# Tuning a minibinder against a PARCEL domain protein

The target was a PARCEL domain-containing protein from Mycoplasmatota, possibly a single domain of it. Its site was built from loops in which aromatic side chains lay among polar and charged ones.

Target sequence: MFETWVIIQDQIYNVDQTECLQIGYFLDKKANKVQIIEFLPTTKKVPNVLPKEITSLSFAFQGNKNEFIDGIQYWDTSNITDMNHMFYWCFDFNQDISMWNTSNVTNMQSMFSWTSSFNQDISKWDVSNVLNMKNMFYTADKFNQDLSNWNVLKVKREFQNIGFVNPNWKSEHQPKFNKVIS

Starting 65-residue minibinder: MGKFLKRLRRRLREASPDPDEDENELVMRFLKKHGLDPNKVSTDEFNRQVRQAFVEQFGPDKEPD

A model of the two together, with the target as the first chain:
């Protein structure tokens, strides 16, 4: 098999698979990025320290069953460039992650897609480097925070459709893509 | 569950007549076709129902989780 990725650190869990004891990650040689190994859907707790080598949290918590994942509130996300699908299909997830540093993130595609419960105030996130918000809030049925002050100038036109959003989310509180001529 | 969701999305893509349709929209149509609503049951029960609907539409899921 042609080697396209290399495990740098193994993921280790407790016996009942509710606590990740060691964050796993690998080098994706083709993409030249260090990506976290996805957590099990049963994960309630992770280490407080996010390894500094990791630049991608793509799909990290896909399908997670829990409202809170203890430990992620302490993560230093300043080196993260990719958060696509991070909480995809996380129906019960509703944790305060407003303290995360998002200033280097370029990809938030489907980050909260199918998060039926999420409604935390992320209006202060620095999204000025994000290029892709496609379906970020697709079927995020309760999300209605005021994101009208988000700097979305770099989001490419083809990636500005944030999805089938909460029908009670006022249009004036949604990201302002109005600088796009069409 | 992660690997199952990837297989579900792949099978829905392969069955779609519209090659440009977004995978989230494919999932929405699948759920509506089978009468599935994540807000009516617990998350565990919903995921069980989704796996059952997968088998009804595509046959047994042959790949391991």
């Amino acid at each position: 098999m042609f080697e396209t990725w290399v495990i740098i650190q193994d993921q280790i869990y407790n016996v009942d698979q509710t606590e990740c004891l060691q964050i796993g990650y690998f080098l994706d040689k083709k993409a030249n990025k260090v990506q976290i190994i996805e957590f099990l859907p049963t994960t309630k707790k992770v280490p407080n320290v996010l390894p500094k080598e990791i630049t991608s949290l793509s799909f990290a918590f896909q399908g997670n069953k829990n409202e809170f994942i203890d430990g992620i509130q302490y993560w230093d996300t300043s080196n993260i460039t990719d958060m696509n699908h991070m909480f995809y299909w996380c129906f019960d997830f509703n944790q305060d992650i407003s303290m995360w540093n998002t200033s280097n993130v370029t990809n938030m595609q489907s980050m909260f897609s199918w998060t039926s419960s999420f409604n935390q105030d992320i209006s202060k996130w620095d999204v000025s480097n994000v290029l892709n918000m496609k379906n970020m809030f697709y079927t995020a049925d309760k999300f209605n925070q005021d994101l009208s002050n988000w700097n979305v100038l770099k989001v490419k036109r083809e990636f500005q459709n944030i999805g089938f959003v909460n029908p009670n989310w006022k249009s004036e509180h949604q990201p302002k893509f109005n600088k796009v001529i069409s | 569950m992660g690997k199952f969701l990837k297989r579900l999305r792949r099978r829905l893509r392969e069955a779609s007549p519209d090659p440009d349709e977004d995978e989230n929209e494919l999932v929405m149509r699948f759920l509506k076709k089978h009468g599935l609503d994540p807000n009516k049951v617990s998350t565990d029960e919903f995921n069980r129902q989704v796996r059952q609907a997968f088998v009804e539409q595509f046959g047994p899921d042959k790949e391991p989780d």

All structures and effects on binding were computed, not measured in experiments. Each round was compared with the baseline, the best design up to that point.

## Round 1: N24Q/N39K

In the binder's helix 2, N24 hydrogen-bonded to target Y88, S110, S113 and W114 and lay against Y138. Binder loop residue N39 hydrogen-bonded to target D141. The predicted effect was negative, and the baseline stayed. The variant could not be placed reliably; perhaps the longer glutamine fitted asparagine's niche poorly, though either swap could have been responsible.

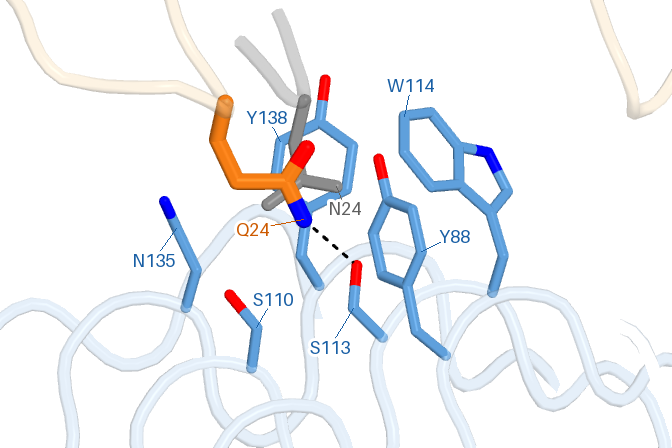
N24Q with target Y88, S110, S113, W114 and Y138, showing the old side chain in gray, the new in orange and target residues in blue. In every panel, a dashed line is a polar contact in that particular model; some don't hold up in repeat predictions, and the text doesn't count them.

## Round 2: K6D/V27I

K6 in helix 1 formed a salt bridge with target E38, while V27 in helix 2 rested on target W89 and W114. The pair had a large positive predicted effect and entered the baseline. I27 touched both tryptophans, and its extra carbon may have filled the space better. D6 put like charges together near E38, which did not explain a gain, but neither swap was tested alone.

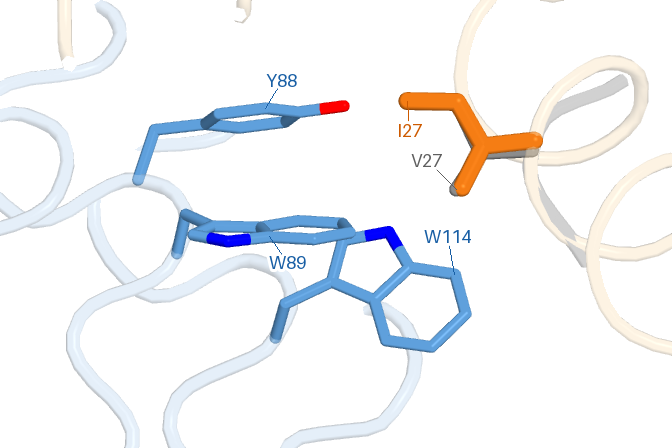
V27I with target Y88, W89 and W114.

## Round 3: I27E/N47S

I27 lay against target W89 and W114, and N47 in helix 3 hydrogen-bonded to W89. The predicted effect was neutral, so neither swap was kept. E27 hydrogen-bonded to target Y88, W89 and W114, whereas S47 found no lasting partner. Binder M1 and V50 gained contacts, and N24 lost its bond to Y88. Gains and losses may have cancelled.

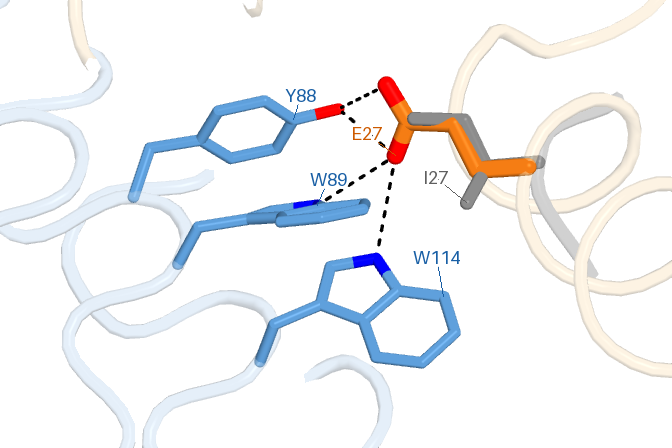
I27E with target Y88, W89 and W114.

## Round 4: N24M/I27V

N24 hydrogen-bonded to target Y88, S113 and W114, while I27 touched both tryptophans. Strongly negative in predicted effect, the swaps were dropped. No dependable binding position emerged. Valine had been accommodated in the starting design, so suspicion fell on methionine, which could not reproduce an amide's hydrogen bonds.

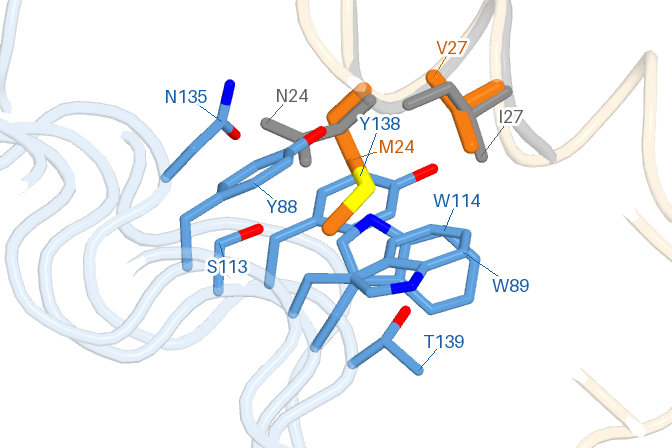
N24M/I27V laid onto the earlier pose, with target Y88, W89, S113, W114 and Y138.

## Round 5: L5E/P38M

L5 in helix 1 contacted target Q62 and W89, and loop residue P38 touched target F91. The predicted effect was large and negative, and the complex was left undefined. Placing a carboxylate against W89 may have been costly, as may removing the loop's rigid proline.

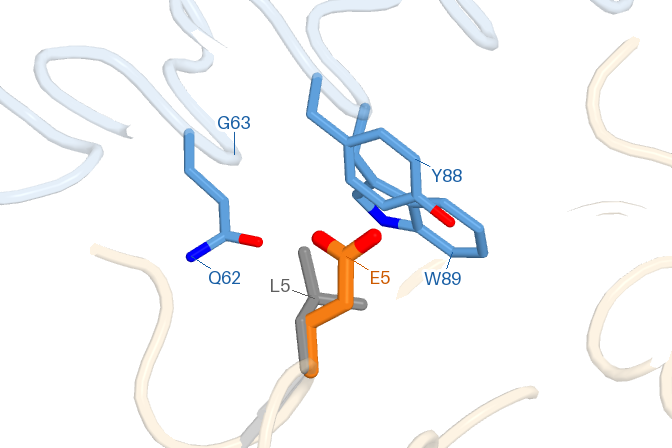
L5E laid onto the earlier pose, with target Q62, G63, Y88 and W89.

## Round 6: N39K/T43K

N39 hydrogen-bonded to target D141; T43 in helix 3 touched target F91 and hydrogen-bonded to D92. The predicted effect was positive, and both lysines were carried forward. K43 still met F91 and formed a salt bridge with D92, while K39 only grazed D141. The new charge pair plausibly outweighed losses that included binder P38's contact with F91. The tolerance of K39 here also pointed toward N24Q as the problem in round 1.

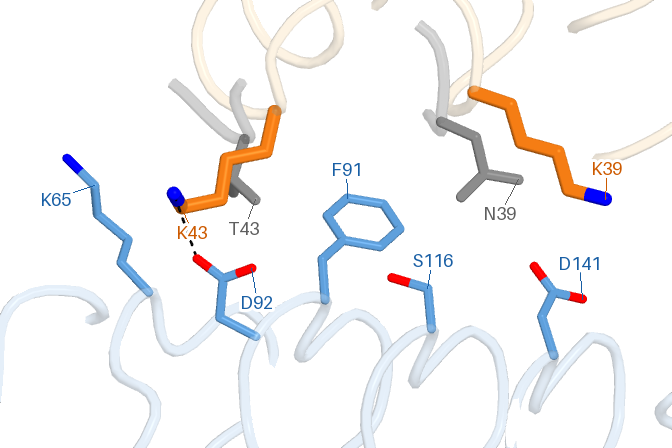
N39K/T43K with target K65, F91, D92, S116 and D141.

## Round 7: E23F/K43T

E23 in helix 2 hydrogen-bonded to target H85 and S110, and K43 paired with target D92. A large negative predicted effect followed, with no trustworthy placement. Phenylalanine could not supply those hydrogen bonds, nor threonine the salt bridge, so both may have contributed.

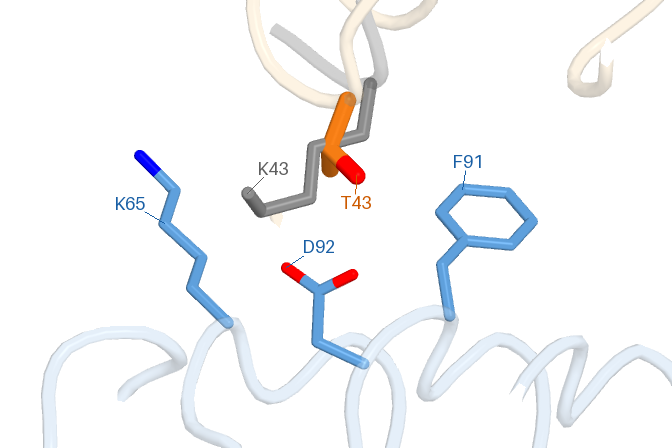
K43T with target K65, F91 and D92.

## Round 8: D22Q

D22, in the loop before helix 2, formed a salt bridge with target K134 and a hydrogen bond with N135. On its own, this swap had a strongly negative predicted effect. The binder's position became uncertain, suggesting that aspartate's charge, short reach or both mattered.

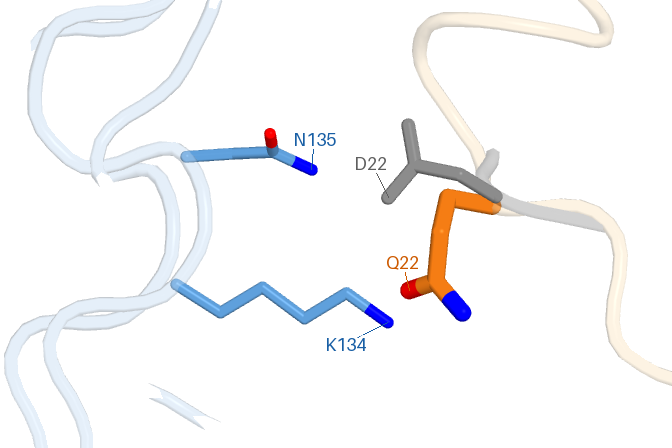
D22Q laid onto the earlier pose, with target K134 and N135.

## Round 9: E25P

E25 in helix 2 lay along target Y138 and hydrogen-bonded to it. The predicted effect was sharply negative, and no reliable complex was obtained. Proline probably forfeited that interaction and, lacking a backbone amide hydrogen, may also have disturbed the helix.

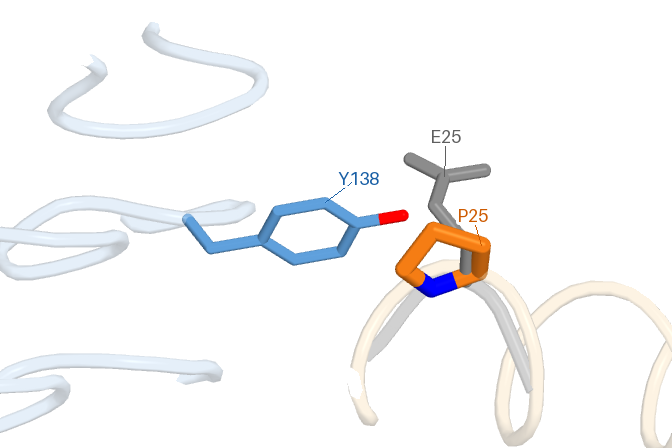
E25P laid onto the earlier pose, with target Y138.

## Round 10: D22N/E23T

D22 engaged target K134 and N135, while E23 bonded to target H85 and S110. Together the swaps had a large negative predicted effect and left the docking unresolved. Asparagine kept aspartate's size without its charge, consistent with a need for the K134 salt bridge, although E23T confounded that reading.

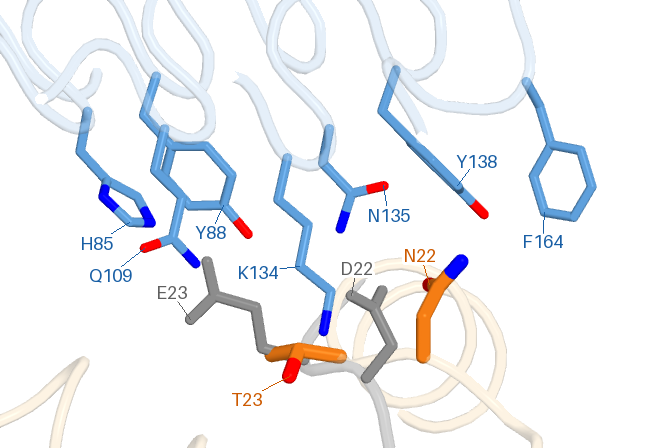
D22N/E23T with target H85, Y88, Q109, K134 and N135.

## Round 11: R13Q

R13 in helix 1 had no persistent contact with the target. The predicted effect was positive, and Q13 joined the baseline. Glutamine had no steady partner on the target either, so the contacts did not explain the gain.

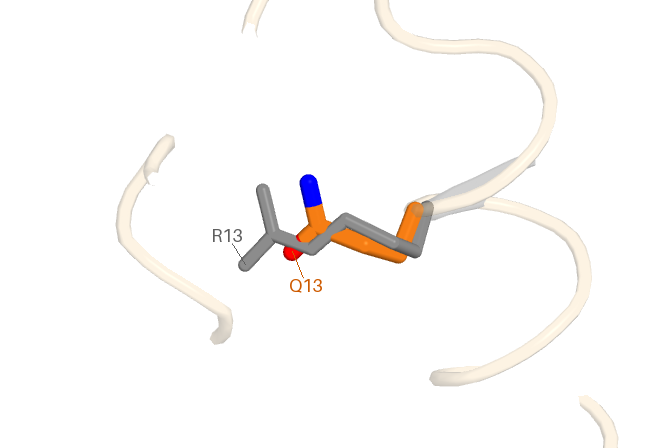
R13Q, with no target residue close enough to be drawn.

## Round 12: L5F/D44A

L5 sat against target Q62 and W89, and D44 in helix 3 formed a salt bridge with target K65. The predicted effect proved strongly negative, with no convincing bound arrangement. Phenylalanine may have been too bulky, and alanine could not pair with K65; their shares were not separated.

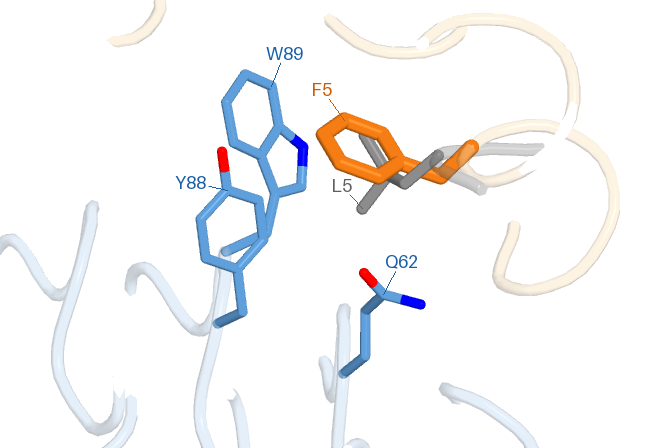
L5F with target Q62, Y88 and W89.

## Round 13: D6E/D22S

D6 lay near target E38 and hydrogen-bonded to Q62, while D22 held target K134 and N135. The pair produced a large negative predicted effect and could not be positioned with confidence. Losing aspartate 22 was again a plausible cause, though the longer E6 might also have aggravated repulsion from E38.

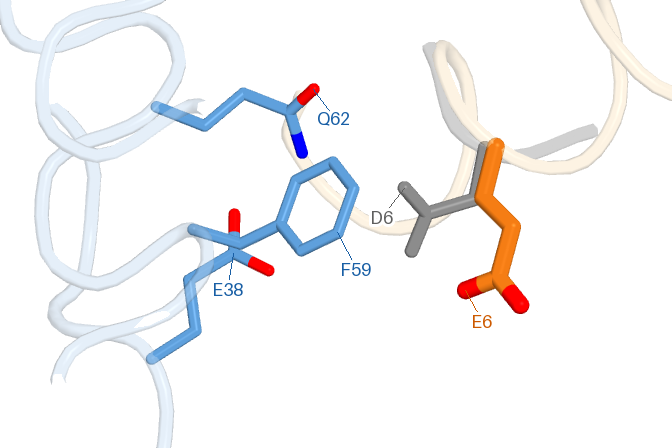
D6E with target E38, F59 and Q62.

## Round 14: N24I

N24 hydrogen-bonded to target Y88 and W114 and nestled against Y88 and Y138. The predicted effect was strongly negative. I24 still touched both tyrosines, plus target N135, but the hydrogen bonds were gone, and binder E25 lost its hold on Y138. Nonpolar contact apparently could not replace the amide's bonding.

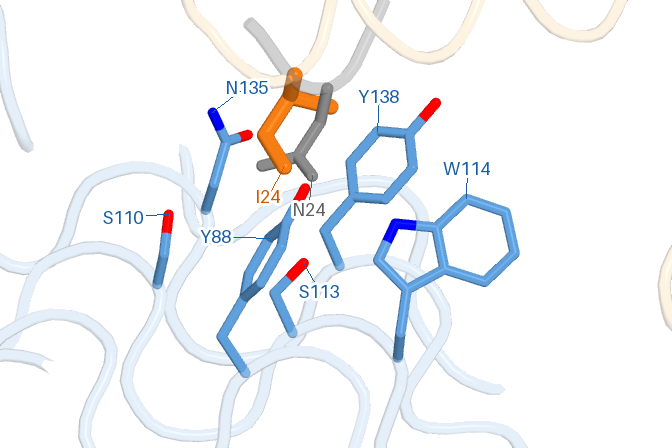
N24I with target Y88, W114, N135 and Y138.

## Round 15: E25L

E25 both touched and hydrogen-bonded to target Y138. Leucine brought a large negative predicted effect. L25 made no stable target contact, and binder N24 traded its packing against Y88 for a bond to S113. Because leucine suits helices, the lost Y138 interaction was the likeliest explanation shared with E25P.

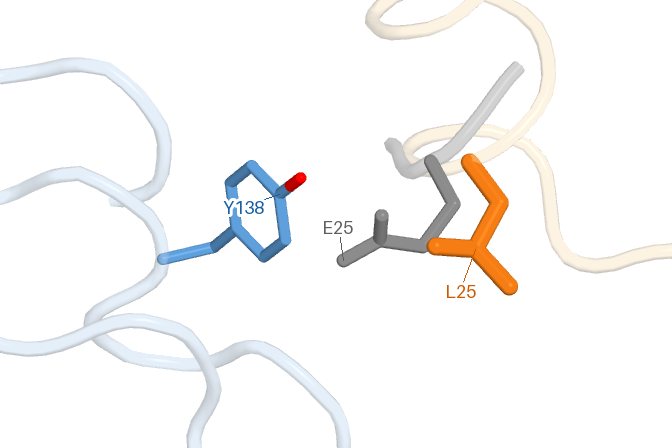
E25L with target Y138.

## Round 16: P64D

P64, in the binder's C-terminal loop, did not steadily touch the target. The swap was about neutral in predicted effect and was not kept. D64 likewise found no partner, as might be expected outside the interface.

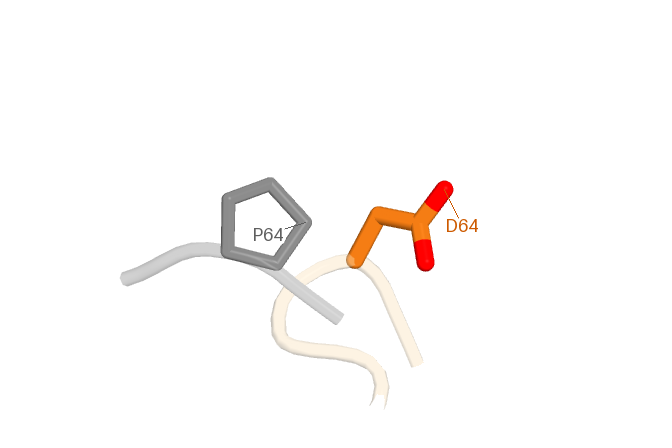
P64D, with the old binder laid onto the new pose and no target residue close enough to be drawn.

## Round 17: E23Q/D44G

E23 hydrogen-bonded to target H85 and S110, and D44 paired with target K65. The predicted effect was heavily negative, and the binding mode became uncertain. Removing either acid could have been responsible, and glycine may also have loosened helix 3.

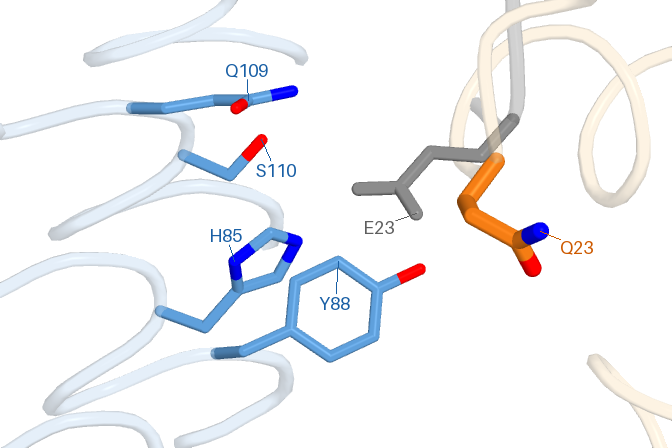
E23Q with target H85, Y88, Q109 and S110.

## The final design and what the target favored

The best design was the baseline from round 11, carrying K6D/R13Q/V27I/N39K/T43K. Relative to the start, the predicted effect was large and positive, and the interface was modelled with confidence.

Final sequence: MGKFLDRLRRRLQEASPDPDEDENELIMRFLKKHGLDPKKVSKDEFNRQVRQAFVEQFGPDKEPD

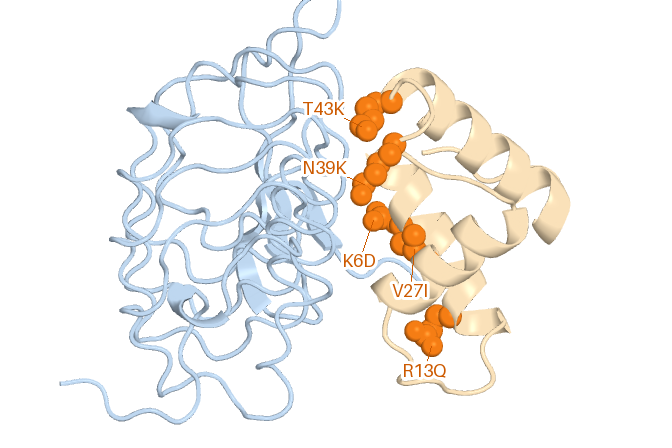
The final complex, with the target in pale blue, the binder in pale orange and side chains that differ from the start as orange spheres.

The predictions favored a binder that covered the target's aromatic loops with nonpolar side chains. Binder I27, M28 and L31 gathered around target W114, while L5, I27 and F46 met W89. Isoleucine was the residue retained at 27, although glutamate was tolerated alongside N47S. M28, L31 and F46 were never varied.

The clearest preferences lay in the binder's polar stretch from 22 to 25. Single swaps supported aspartate at 22 for target K134 and N135, asparagine at 24 for Y88 and W114, and glutamate at 25 for Y138. Paired swaps suggested, less firmly, leucine at 5, glutamate at 23 for target H85 and S110, aspartate at 44 for K65, and lysine at 43 beside F91, although its salt bridge to D92 was absent from the final model.

The predictions argued against neutralizing the acids at 22, 23, 25 and 44, making position 24 larger or hydrophobic and, more tentatively, putting a charge or an aromatic ring at position 5.